Substitutions in a minibinder against the mRNA interferase HigB

The target is the mRNA interferase HigB from an unclassified Pseudovibrio.

Target sequence: MRVNAKRKLREYGDRIPDAKASLDSWYYEAIHTTWNSQSDIEAKYRHASVLKNGRVVFNIAENRHRLVVSLNYKASIVMIKFIGTQEEYDKINAEDV

Starting binder sequence: SPASEEEREELFDRRLDRFVDDFRARARARGADSGEKQNDDFVRAYRVWLRRTRAYLARLASQ

Backbone model:
């Protein structure tokens, strides 16, 4: 997949080191894999929440951080929409970020 | 000076964000929904944009 806005992940991991290793691992997987459908996400990331309109919420560092992306499977792009702590995530609507 | 690989990656990412936002804004202005037809139109437009953007960034790398 092509992952947009890698800088958002780098800046978050630099500010919150607890997330860095897990974000780096997720990013490496994403750029070296092609996800063709929702089923590919669900097979690899059992705890990910697949929402409407290509939105997916990944758990980072177990469940301490949330990564919200917008996926276009046919274009093979991943758009980073939100990265934050569980507390920050509780204040947003994942479908609207 | 030629743009570095990091500068080109950041430029690509910012241009991709703008492309996506612009496409969605135009679709909303036409009253288009988020259905399969709009996604097919998006993918078609994206592939054209990607080809042109890659060619542009490759020229920046060769300077």
């Amino acid at each position: 997949m092509r992952v947009n806005a890698k800088r958002k992940l780098r800046e978050y991991g630099d500010r919150i080191p607890d997330a860095k290793a897990s974000l780096d691992s997720w990013y490496y997987e994403a750029i070296h894999t092609t996800w063709n459908s929702q089923s590919d996400i669900e097979a690899k990331y059992r705890h990910a929440s697949v929402l409407k309109n290509g939105r997916v919420v990944f758990n980072i560092a177990e469940n301490r951080h949330r990564l919200v992306v917008s996926l276009n499977y046919k274009a093979s792009i991943v758009m980073i929409k939100f990265i934050g702590t569980q507390e920050e995530y509780d204040k947003i609507n994942a479908e609207d970020v | 000076s030629p743009a570095s690989e990091e500068e080109r990656e950041e430029l690509f990412d910012r241009r991709l964000d703008r492309f996506v936002d612009d496409f969605r804004a135009r679709a909303r202005a036409r009253g288009a929904d988020s259905g399969e037809k709009q996604n097919d139109d998006f993918v078609r437009a994206y592939r054209v944009w990607l080809r042109r953007t890659r060619a542009y960034l490759a020229r920046l790398a060769s300077q």

All structures and effects on binding described here come from computation rather than experiment.

The first variant, S34A, has much weaker predicted binding than the starting design. Binder S34 lies in a loop and only grazes target N53. With alanine, the binder cannot be placed reliably on the target, a loss that so marginal a contact does not explain.

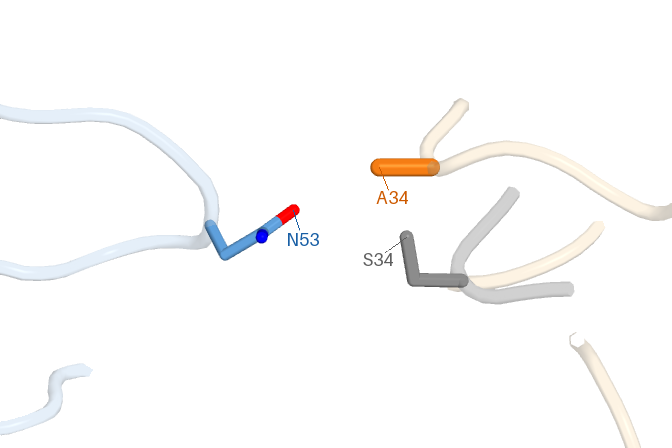
Binder substitution S34A near target N53, with the old side chain in gray, the new one in orange and the target in blue. Each close-up shows one of several predicted models, with close polar atoms joined by dashes; only those that persist from model to model count as bonds in the text.

With D13E, predicted binding is much weaker. In helix 1 of the binder, D13 forms a salt bridge with target R2, rests against N4 and A5, and hydrogen-bonds to the A5 backbone. The variant has no dependable pose. Glutamate keeps the charge but adds a methylene, so these contacts may need the shorter reach of aspartate.

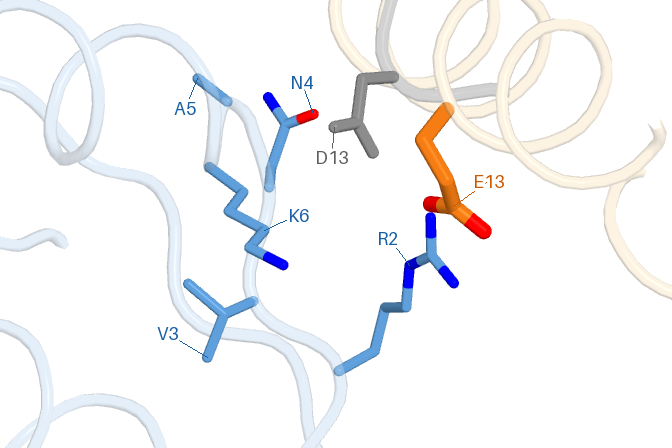
D13E overlaid on the parent pose, with target R2, N4 and A5.

The N39S variant is expected to be a much weaker binder. Binder loop residue N39 hydrogen-bonds to target N72, and with serine the binding mode becomes uncertain. Serine may be too short to keep a bond on which the starting design relies.

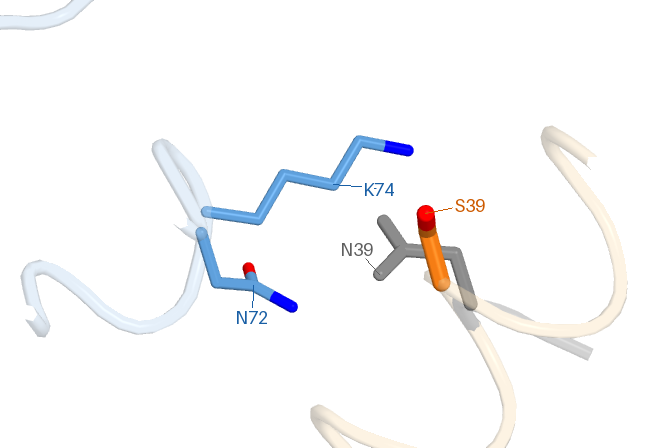
N39S overlaid on the parent pose, with target N72 and K74.

F12W makes predicted binding much weaker. The ring of binder F12, in helix 1, lies against target R2. The larger indole may fit poorly there, although the variant yields no reliable complex in which to check this.

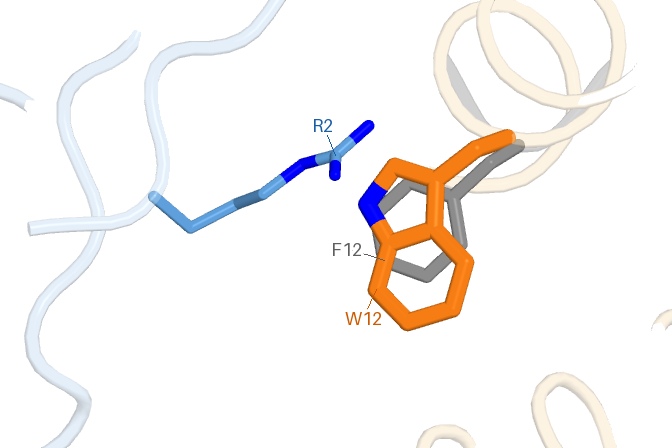
F12W overlaid on the parent pose, with target R2.

For R47E, predicted binding is weaker. Binder R47, in helix 2, only brushes target K74. An acid might seem a better neighbor for lysine, yet the variant has no well-defined pose, and the contacts offer no explanation.

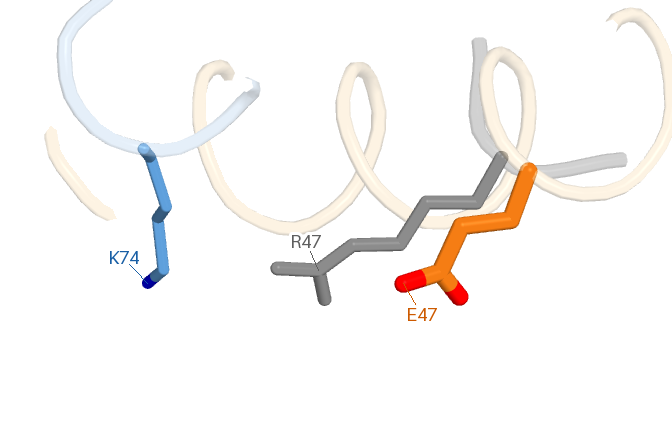
R47E beside target K74.

The combination F12Y/E36W/Y46V is expected to be a much weaker binder. Beforehand, binder F12 contacts target R2, binder E36 in the loop has no stable partner, and binder Y46 in helix 2 covers target A75 and I77. The variant cannot be positioned with confidence. Valine plausibly covers too little of that nonpolar patch, but the three effects cannot be separated.

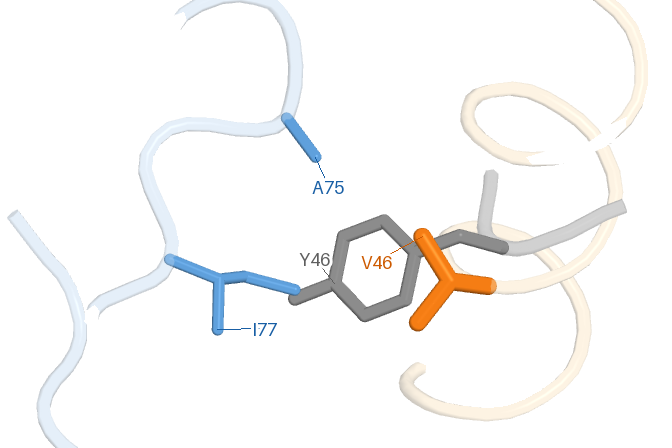
Y46V with target A75 and I77.

R24E gives stronger predicted binding. In helix 1, binder R24 sits close to the like charges of target R55 and K81, whereas E24 forms a salt bridge with K81. Turning repulsion into attraction probably accounts for the gain. Elsewhere, binder D13 gains a salt bridge with target K6 and loses its bond to the A5 backbone, binder V20 reaches target N4, and binder N39 releases target N72. This variant replaces the starting design as the parent sequence.

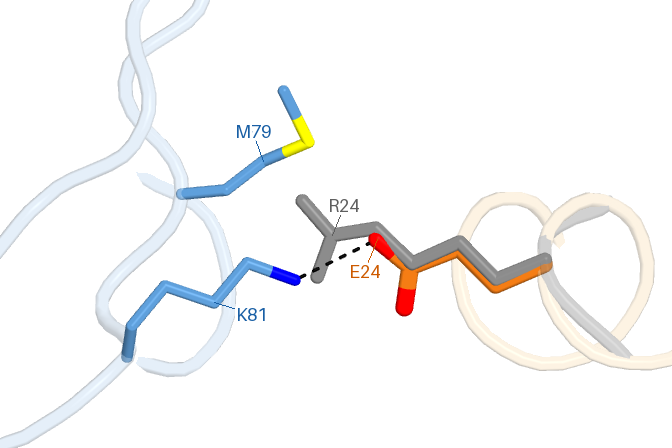
R24E with target M79 and K81, the old binder superposed on the new pose.

With V20I/S34A/K37D, predicted binding is stronger than for the parent sequence. Binder I20 contacts target N4 and M79 as valine did, while the loop makes new contacts. The backbone of binder A34 hydrogen-bonds to target N53. Binder K37 had no lasting contact, but D37 hydrogen-bonds to target S70, bonds through its backbone to N72 and lies against M79. The unchanged binder Q38 now meets target N53 and hydrogen-bonds to S70 and the L71 backbone.

Docking of the loop is the likely source of the gain, though no single substitution can be credited. All three are carried forward, including S34A, which was unfavorable alone in the starting design.

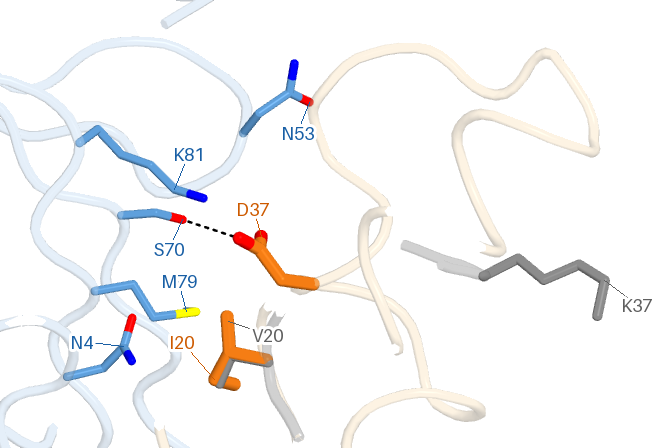
K37D and V20I with target N4, S70 and M79, the old binder superposed on the new pose.

L16H/I20M/G35H is expected to be a much weaker binder. In helix 1, binder H16 keeps the contacts of leucine with target R2 and N4, binder M20 keeps those with target N4 and M79, and both add target I77. In the loop, binder G35 only skimmed target N53, whereas H35 lies against N53 and E95 and bonds to the E95 backbone. These added contacts do not explain the decline, though partly burying a polar histidine in place of leucine may be costly.

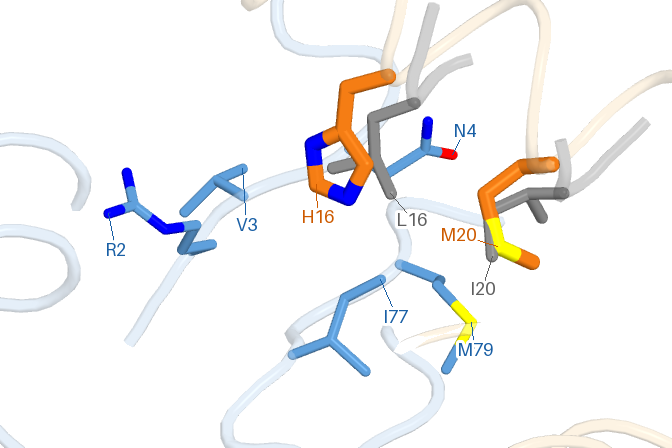
L16H and I20M with target R2, N4, I77 and M79.

Predicted binding of L16F/D17R/A34Y is much weaker. The binder adopts a different pose, in which F16 contacts target N4 and M79 instead of R2 and N4. Binder Y34 lies against target N53, L71 and N72, and its backbone hydrogen bond moves from N53 to N72. Binder R17, in helix 1, touches target M79 but lacks the hydrogen bonds that aspartate made to N4 and the A5 backbone. Losing these bonds and bringing positive charge to a basic surface may both contribute.

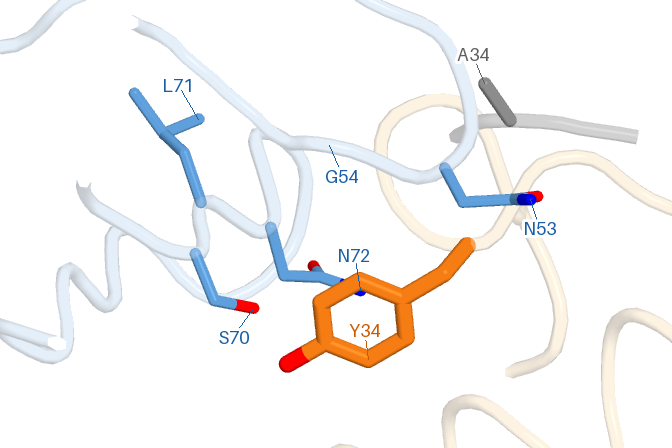
A34Y with target N53, L71 and N72, the old binder superposed on the new pose.

F42Y leads to much weaker predicted binding. Binder F42, in helix 2, sits against target N72 and I77, while Y42 hydrogen-bonds to N4 and contacts M79 in a shifted pose. Target R2 gains a hydrogen bond from binder Y46 but loses its salt bridges with binder E9 and D13 and its contact with F12. Accommodating the added hydroxyl appears to pull helix 1 away from that arginine.

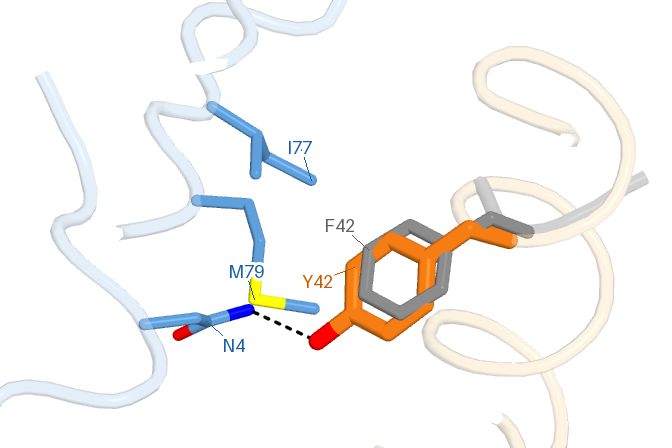
F42Y with target N4, I77 and M79, the old binder superposed on the new pose.

N39S, now made in the parent sequence carrying V20I/R24E/S34A/K37D, gives stronger predicted binding and is retained. Neither asparagine nor serine holds a steady contact here, so the contacts leave the gain unexplained. The contrast with the earlier N39S variant may arise because binder N39 no longer has a bond to lose, target N72 being engaged by the backbone of binder D37.

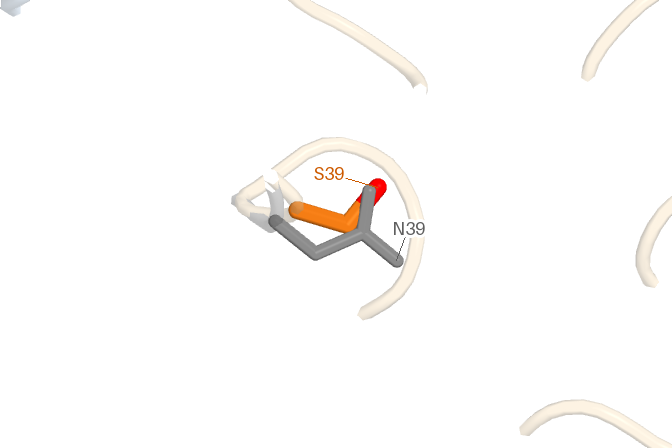
N39S, with no target residue close enough to be drawn.

The I20Q/F42H/Y46M variant is expected to be a much weaker binder. In the parent sequence, binder I20, F42 and Y46 together cover target A75, I77 and M79, along with N4 and N72. No trustworthy pose emerges after the change. Glutamine and histidine are probably too polar for this patch, and the loss of the tyrosine ring may add to the effect.

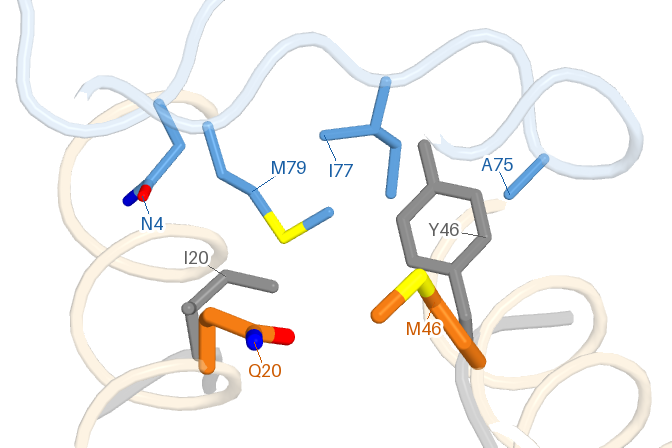
I20Q and Y46M overlaid on the parent pose, with target N4, A75, I77 and M79.

R47K leaves predicted binding essentially unchanged and is not kept. Binder R47 has only glancing contact with target K74, and lysine finds no regular partner. Together with R47E, this suggests that the position tolerates another base better than an acid.

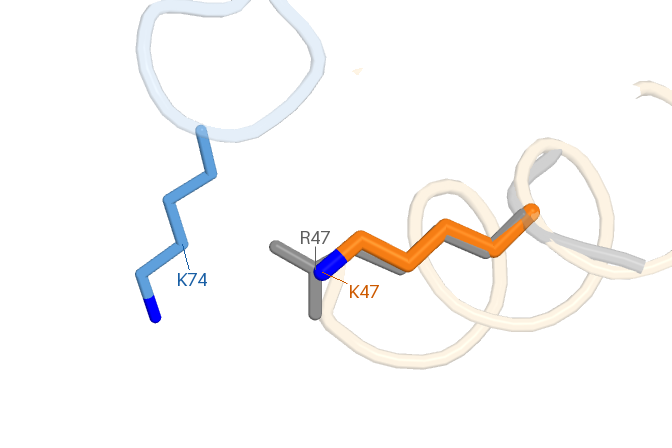
R47K beside target K74.

For I20V/E36W, predicted binding is stronger. Binder position 20 returns to valine, keeping target N4 but giving up M79, and binder W36 lightly touches target K81 where glutamate had no stable contact. Binder L16 gains contact with target R2, and binder A34 with target D96. However, the salt bridges from binder D13 to target R2 and from binder E24 to target K81 are lost, binder F42 leaves target N72, and binder R54 approaches the like charge of target R2. These mixed changes do not clearly explain the gain. Both substitutions enter the parent sequence.

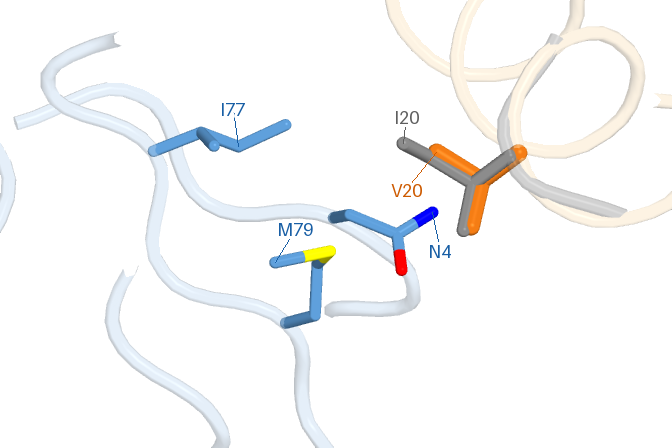
I20V with target N4, I77 and M79.

With D37S, predicted binding is about the same. Binder S37 preserves the hydrogen bonds to target S70 and N72 and the contact with M79, but lacks the salt bridge that D37 now makes with K81. Binder F42 and V43 gain contacts with target I77 and A75, respectively, while binder Q38 loses its bond to target S70. The charge at position 37 thus seems dispensable when the hydrogen bonds persist. The parent sequence keeps aspartate.

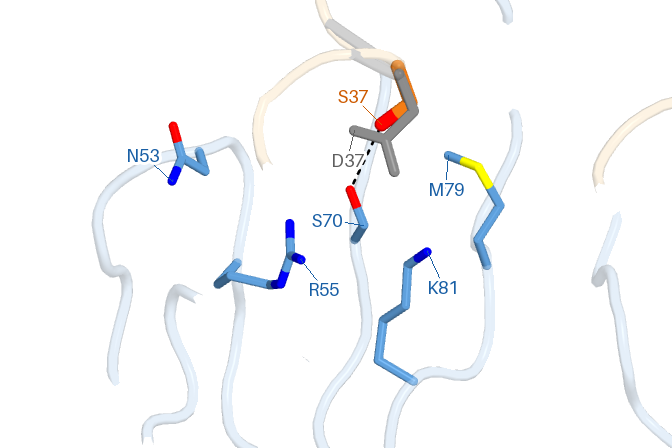
D37S with target S70, M79 and K81.

The best design overall is R24E/S34A/E36W/K37D/N39S. Its interface is modelled with confidence, and it is expected to be a much stronger binder than the starting design.

Final binder sequence: SPASEEEREELFDRRLDRFVDDFEARARARGADAGWDQSDDFVRAYRVWLRRTRAYLARLASQ

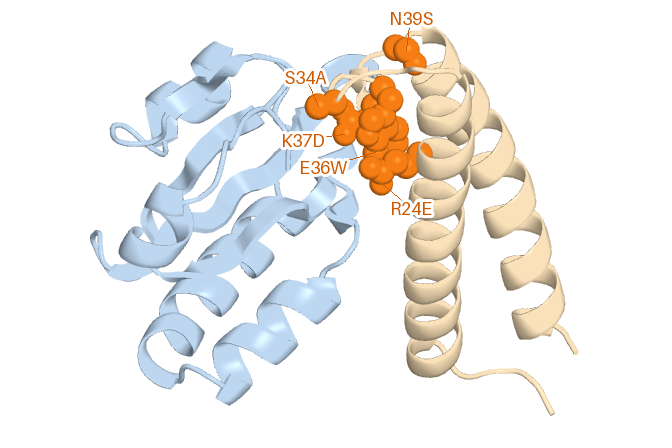
The final complex, with the target in pale blue, the binder in pale orange and side chains that differ from the start as orange spheres.

The predictions favor a binder that meets the basic residues of HigB with acids and covers its nonpolar patch with hydrophobic side chains. In the best design, binder D13, D17 and D40 pair with target K6, R7 and K74, respectively, and D17 also hydrogen-bonds to target N4 and the A5 backbone. Binder F12, L16 and V20 lie along target R2 and N4, while binder F42 and Y46 cover target M79, I77 and A75. Glutamate is preferred to arginine at binder position 24, perhaps mainly for removing repulsion, since its salt bridge does not persist. In the binder loop, the predictions favor a short hydrogen-bonding side chain at 37, either aspartate or serine, which works with Q38 to hold the target strand from S70 to N72.

The predictions disfavor even modest enlargement at binder positions 12, 13 and 42 (F12W, D13E and F42Y), as well as an acid at 47. Polar residues at 16, 20 and 42, arginine at 17 and loss of the ring at 46 also look unfavorable, though they appear only in combinations. S34A and N39S are unfavorable alone in the starting design and are accepted only in variants where binder residues 37 and 38 anchor the loop.